# Side-chain changes in a minibinder against a YbaK domain protein

The starting design was a 68-residue minibinder with three helices, modelled against a YbaK/aminoacyl-tRNA synthetase-associated domain-containing protein from Actinomycetota.

Target sequence: MSRMDSSSANGAVAALTAAGVDFRLHQHPPARNFDELHLTGLNIETSAKTLAFTLADGRVVLAAIPGTARLRYPKLAAALGVSRSALRPADEDALAGLGMLPGGVAPFTTAEVTLLIERSLLDLPVLYCGGGSPELSVELSPTALLEVMPGAVVADLCADEPLAQ

Starting binder: SEAREILFGGSLPVEDFESEDVEDLYAYFRGEDEAHAGQDTPKARYFRRMYEAFRVIRAEFRAAEAAQ

This is the structural model for those sequences.
Amino acid sequence: MSRMDSSSANGAVAALTAAGVDFRLHQHPPARNFDELHLTGLNIETSAKTLAFTLADGRVVLAAIPGTARLRYPKLAAALGVSRSALRPADEDALAGLGMLPGGVAPFTTAEVTLLIERSLLDLPVLYCGGGSPELSVELSPTALLEVMPGAVVADLCADEPLAQ
Amino acid sequence: SEAREILFGGSLPVEDFESEDVEDLYAYFRGEDEAHAGQDTPKARYFRRMYEAFRVIRAEFRAAEAAQ
């Protein structure tokens, strides 16, 4: 009888599998940031980007927002009840702790994390988000996202205006 | 700029910062870089990169304020 090694690296796919939700994986050329999303061939209007932070108290935070939106730093800090300077970028070690690589941050993982979701993402019929590595994206419904991450906090995180031009 | 690219790779959207945010983060990363001085570890290199990025971003914010 063969056995899967529990040290498998992709914490995002592991979370999807463990939750048993419907999803599709898309493999594409690496997209390291939002500006490179066109390289994925996926619809950027229903894309989500996930920003990762470490807090001064050691928590790791993920903020999922529409790919076309701009995060408002003060809104994120207020939703977490922390000062803005307590939010620090997540380094590669923090991402590795979530089972993720830079450029592939997903809004789900088997690891301990605080997830905040921009409210307007839940209005989309489908989400395309990072899949744990820069070559992978996940297609799933907002309902499935909430099932994978039942402790997620829904909040107003973004600018009221769309990105300039 | 290389500073903005470093911060975006760390998932930090500089466009949302105000001058106060930049000053606070600059001071934090400067202190952490000093505390890790002389170490050759991934953490020490991370703090060095972040300090250098915020030093550049801080200079940009100050230049923009002076032009107003």

In the loop after the binder's first helix, L12, P13 and F17 rested against target P89, L51 and Y73, respectively, and the backbone of E15 hydrogen-bonded to target R70. From the second helix, E20 and D21 formed salt bridges with target R84, while Y28 and F29 lay against target R88 and P89. The third helix set Y46 beside target D91 and M50 beside target P89.

Every binding outcome here, like every structure, came from a prediction of the interface rather than a measurement. Each design was made from the best one so far, called the parent, and all changes were to the binder.

## L25F

Replacing leucine with phenylalanine in the second helix gave a predicted loss. L25 had only grazed target Y73 and L87, and with F25 the binder could not be placed reliably. The larger ring may have been hard to accommodate in this particular parent.

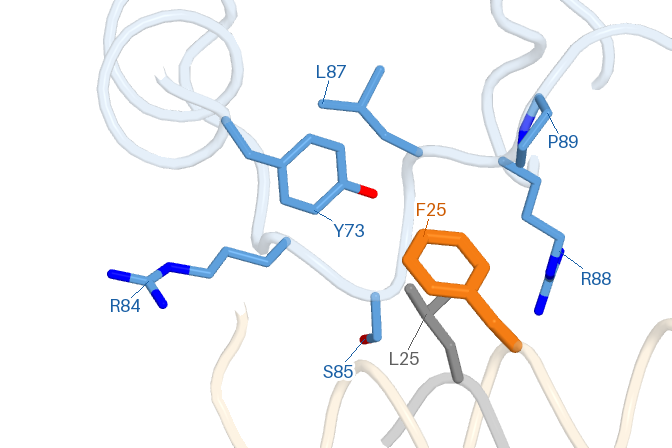
L25F near target Y73, L87 and P89, with the old side chain in gray, the new one in orange and target residues in blue. The close-ups each come from a single predicted structure, whose polar contacts are dashed; the description keeps to bonds found in a majority of the models.

## L25N

Asparagine at the same position also underperformed in silico. No dependable arrangement of the complex emerged. A polar amide is plausibly a poor substitute for leucine beside the largely nonpolar side chains of target Y73 and L87.

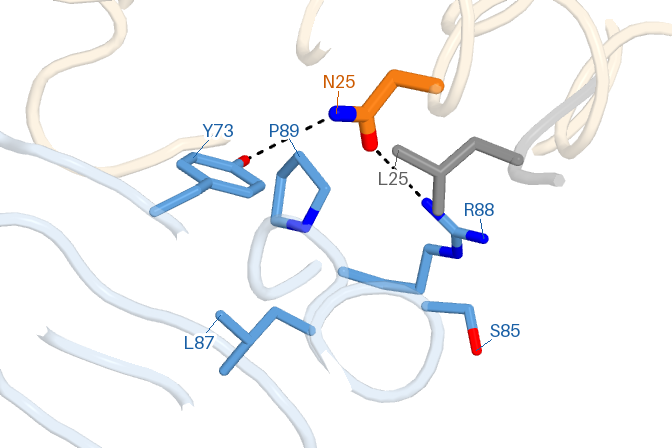
L25N with target Y73, L87 and P89.

## F29V

Computed binding went down with F29V, one turn along the second helix. The phenylalanine had rested on target P89, whereas the valine design had no well-defined position. Aromatic faces pair well with proline rings, and valine was probably too short to provide that contact.

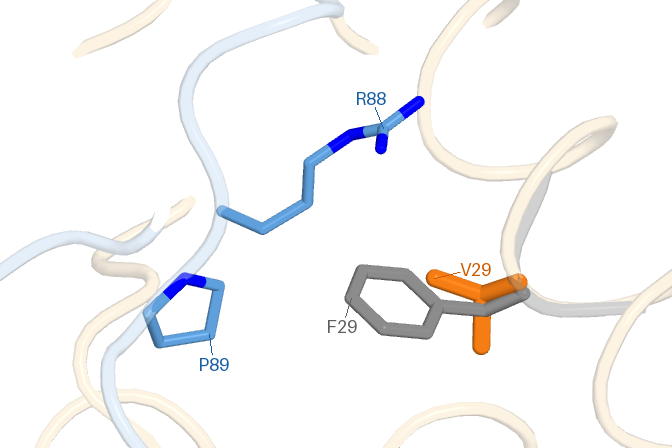
F29V beside target R88 and P89.

## E15D/E18D/L25F

Shortening two loop glutamates to aspartate, together with L25F, made the design less likely to bind, by the model. In the parent, E15 had its backbone bond to target R70, E18 had no consistent partner, and L25 brushed target Y73 and L87. The new complex was too uncertain to interpret. L25F had already hurt alone, so the effect of the aspartates was unclear.

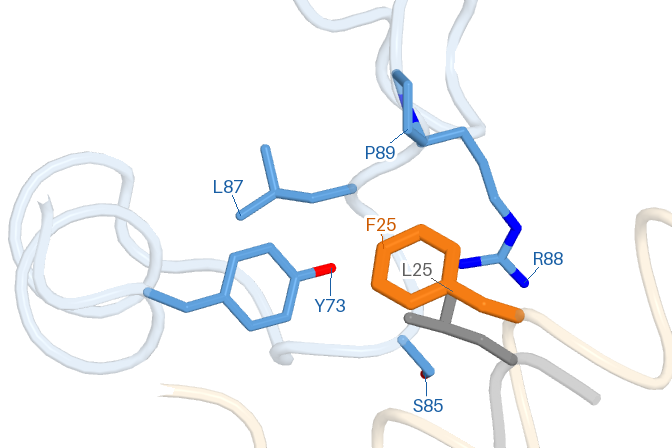
The L25F change of E15D/E18D/L25F, near target Y73, L87 and P89.

## E5D

With aspartate replacing glutamate in the first helix, the design outperformed its parent in silico. E5 had made no lasting contact, while D5 lightly touched target N33.

More happened nearby: binder F8 settled against target L37, G10 formed a backbone-to-backbone hydrogen bond with target A52, and S11 bonded to the backbone of target T50. The shorter side chain may have let this whole stretch sit closer. E5D was carried forward.

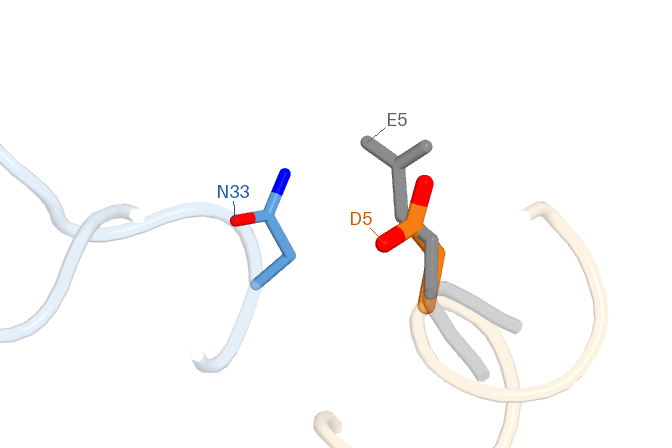
E5D next to target N33.

## D21W

Tryptophan at position 21, in the second helix, brought a predicted loss. D21 had leaned on target Y73 and paired with the positive charge of target R84. The new design found no convincing placement, perhaps because tryptophan both removed the charge and added considerable bulk.

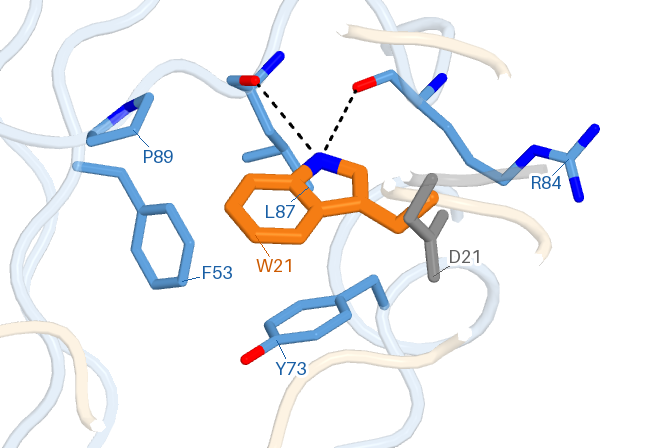
D21W among target F53, Y73, R84 and L87.

## E15D

Computed binding fell sharply when the loop change E15D was made alone. The parent's E15 hydrogen-bonded to target R70 through its backbone, which aspartate could in principle also do. Yet the binder's position became uncertain, and the contacts did not explain so large an effect.

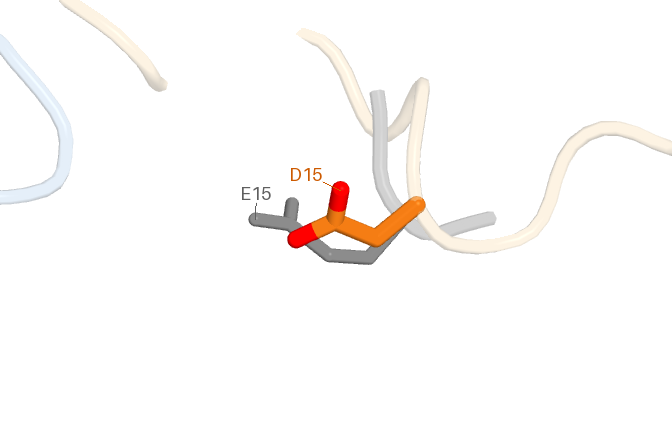
E15D, with no target residue near enough to be drawn.

## Y46W

Exchanging tyrosine for tryptophan in the third helix produced a predicted gain. Y46 had contacted only target D91, but W46 spread across target P89, A90 and D91. Its double ring probably covered this loop more fully.

Elsewhere, binder D5 gained a hydrogen bond to target N33, D16 a backbone hydrogen bond to target R72, and D24 a salt bridge to target R88. The recent bonds from binder G10 and S11 disappeared, as did a contact between L12 and target L51. The parent now carried E5D/Y46W.

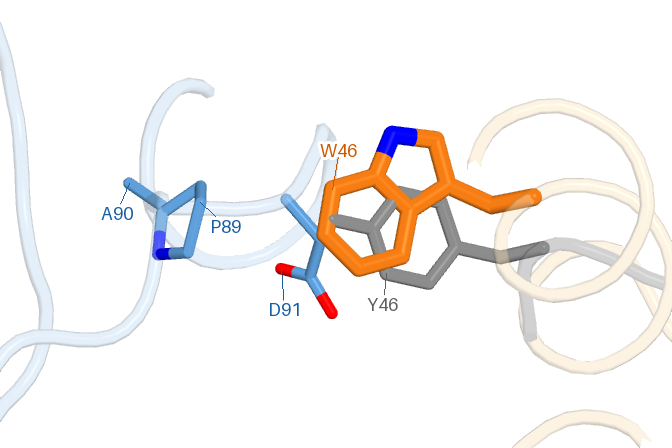
Y46W alongside target P89, A90 and D91.

## D16G

The loop change D16G left the design far less likely to bind, by the model. D16 had formed a salt bridge with target K49, nestled against target R70 and L71, and hydrogen-bonded to the L71 backbone, while its own backbone bonded to target R72. With glycine, no reliable complex was predicted. Losing the side chain and loosening the loop could both have contributed.

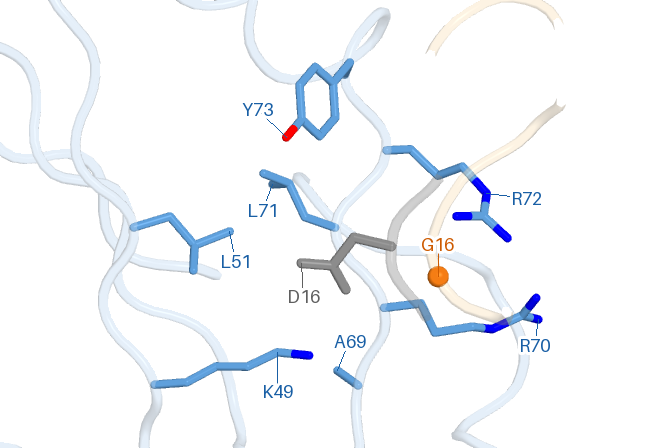
D16G with target K49, R70, L71 and R72.

## D5V/F8M/Y28W

Combining D5V and F8M in the first helix with Y28W in the second caused a large predicted loss. D5 had hydrogen-bonded to target N33, and F8 had fitted against target A31, R32, N33, F34 and L37. Neither V5 nor M8 held a steady contact, although W28 still lay on target R88 as Y28 had.

The binder shifted, losing the links from its G9 to target G103, D16 to target K49 and E18 to target R72. Release of the first helix was a plausible cause, but no single change could be blamed.

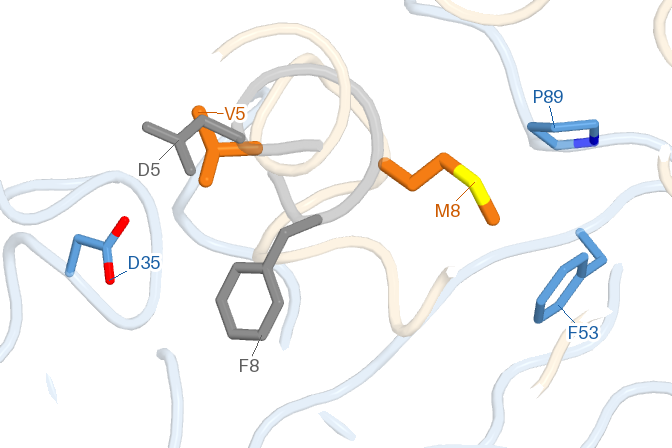
The F8M and D5V changes, with target D35, F53 and P89.

## L25F

Made on the E5D/Y46W parent, L25F sent computed binding up. By now L25 sat against target Y73 and P89, and F25 kept both partners, although binder P13 slipped away from target L51.

The same change had hurt the starting design. The intervening changes may have seated the second helix so that a ring could fit between the target's tyrosine and proline, a reminder that a substitution's value depends on its surroundings. L25F joined the parent.

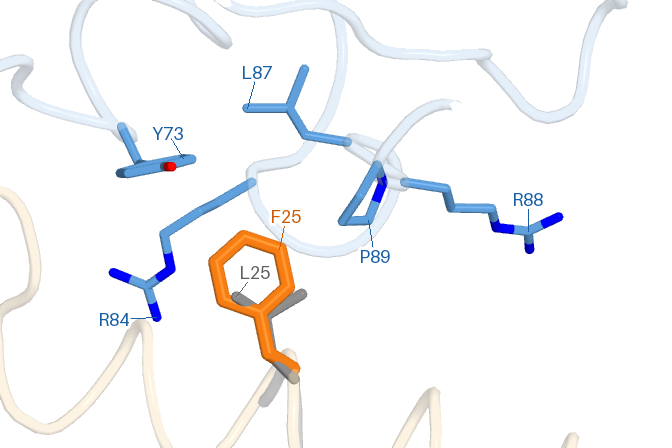
L25F with target Y73, R88 and P89.

## P13Y

Tyrosine in place of the loop proline made the design more likely to bind, by the model. P13 had only skimmed target K49 and L51, whereas Y13 pressed against both. Its ring likely reached the leucine and the hydrocarbon stem of the lysine more easily. The change was kept.

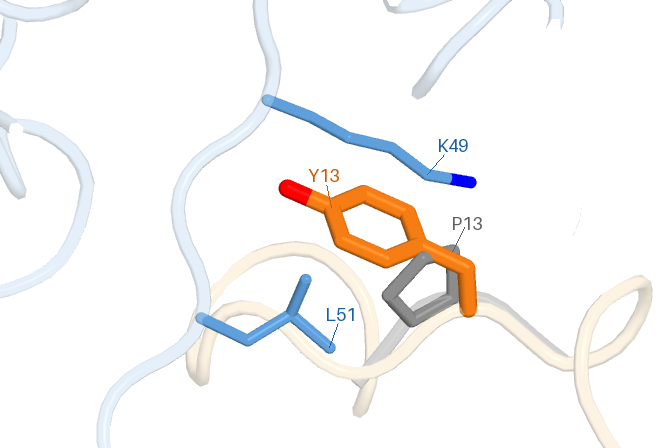
P13Y beside target K49 and L51.

## G9F/G10Y/A27D

A design with G9F and G10Y in the first helix and A27D in the second outperformed the parent in silico. G9 had scarcely reached target P102 and G103, but F9 lay against both and made a backbone-to-backbone hydrogen bond with G103. Where G10 had lacked a stable partner, Y10 contacted target P102 and hydrogen-bonded to target E92. Position 27 had no steady contact before or after.

Binder S11 also regained its bond to target T50, and K43 met target D91. The new rings looked like the main contributors, though neither was tested alone. All three changes went forward.

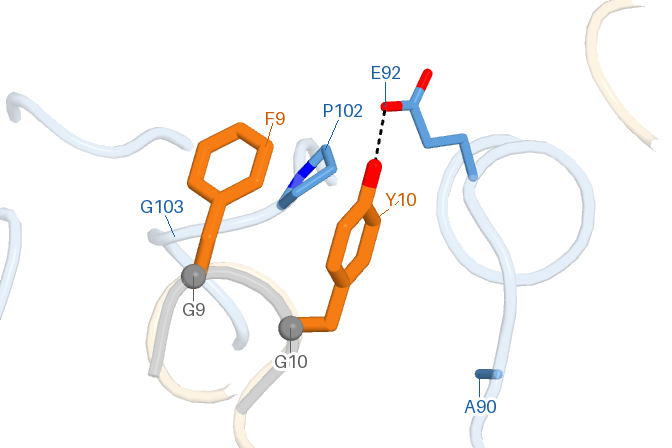
The G9F and G10Y changes near target E92, P102 and G103.

## W46A

Computed binding dropped steeply when the third helix's tryptophan was cut back to alanine. W46 had covered target P89, A90 and D91, while A46 touched target D91 and D93 in a shifted complex. Binder V14 picked up target Y73 and E15 formed a salt bridge with target R70, but D5 lost target N33 and F8 lost target R32. The large ring apparently helped orient the whole binder.

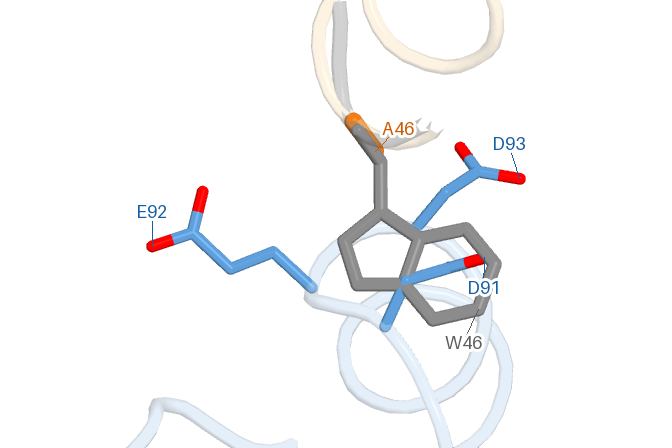
W46A with target D91, E92 and D93.

## F8Y

Adding one hydroxyl to the first helix through F8Y led to a large predicted loss. F8 had been tucked against target R32, N33 and F34, and the tyrosine design could not be positioned with any certainty. The site may have offered neither room nor a hydrogen-bond partner for the extra group.

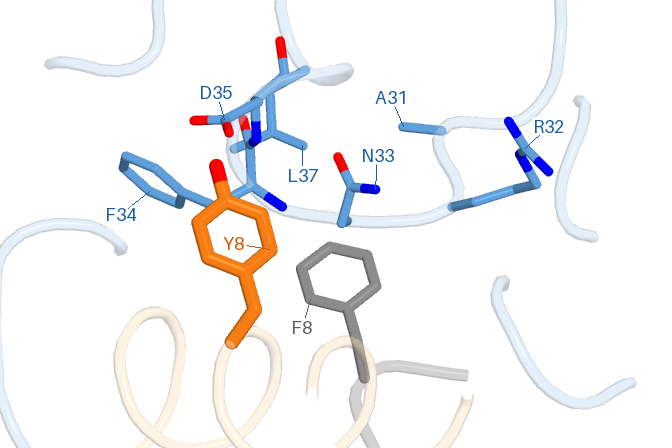
F8Y among target R32, N33, F34 and L37.

## D16K

Reversing a loop charge with D16K made the design underperform badly in silico. D16 had still held its salt bridge to target K49 and its bonds to target L71 and R72, and no trustworthy complex emerged with lysine. Charge repulsion may have played a part, but glycine had also fared poorly, which pointed to the missing aspartate as the shared cause.

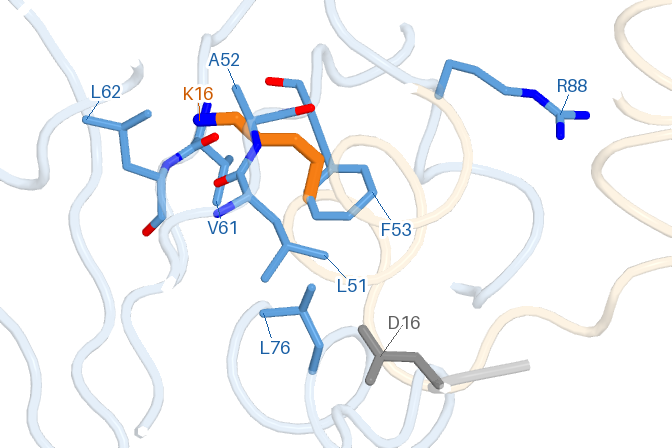
D16K, with target L51, A52 and F53 among the residues drawn.

## E15Q

With glutamine replacing the loop's E15, computed binding was essentially unchanged. E15 lay against target L163 in this parent, and Q15 lay against target F34 instead. The negative charge seemed dispensable. Given the earlier E15D result, length may have mattered more, although the parents differed. E15Q was not kept.

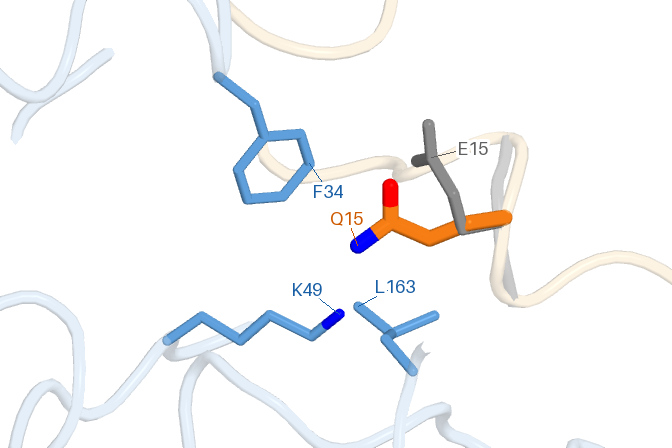
E15Q near target F34, K49 and L163.

## The final design and what the target wants

The best design carried E5D/G9F/G10Y/P13Y/L25F/A27D/Y46W. By the model, it was far more likely to bind than the starting design, and its interface was predicted with confidence.

Final binder: SEARDILFFYSLYVEDFESEDVEDFYDYFRGEDEAHAGQDTPKARWFRRMYEAFRVIRAEFRAAEAAQ

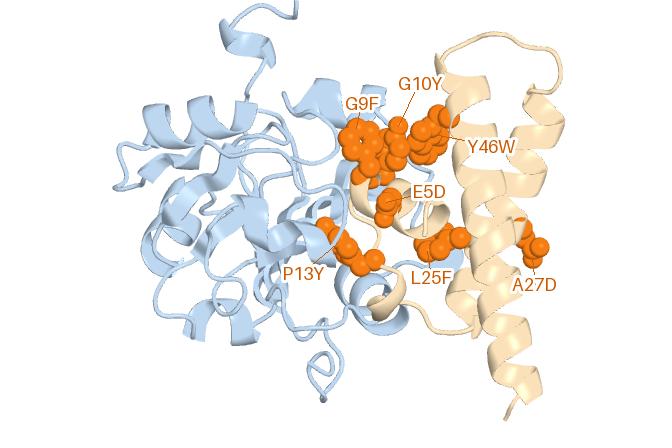
The final complex, with the target in pale blue, the binder in pale orange and side chains that differ from the start as orange spheres.

The predictions favored aromatic side chains across a broad surface. Tryptophan at binder position 46 did better than tyrosine or alanine over target P89 to D91. Binder F29 also covered that proline, and F25 spanned it and target Y73, though it helped only once E5D and Y46W were present. Phenylalanine suited binder position 8 against target R32 to F34, and tyrosine suited position 13 against target K49 and L51. Rings at positions 9 and 10, near target P102, were favored as part of a combined change.

They also favored acidic residues at specific spots: binder D16 facing target K49 and the L71 backbone, D21 alongside E20 facing target R84, and D5 by target N33. Binder position 15 accepted either glutamate or glutamine.

The predictions argued against shrinking the rings at binder positions 29 and 46, adding a hydroxyl at 8, placing asparagine at 25, shortening the side chain at 15, or giving up the aspartates at 16 and 21.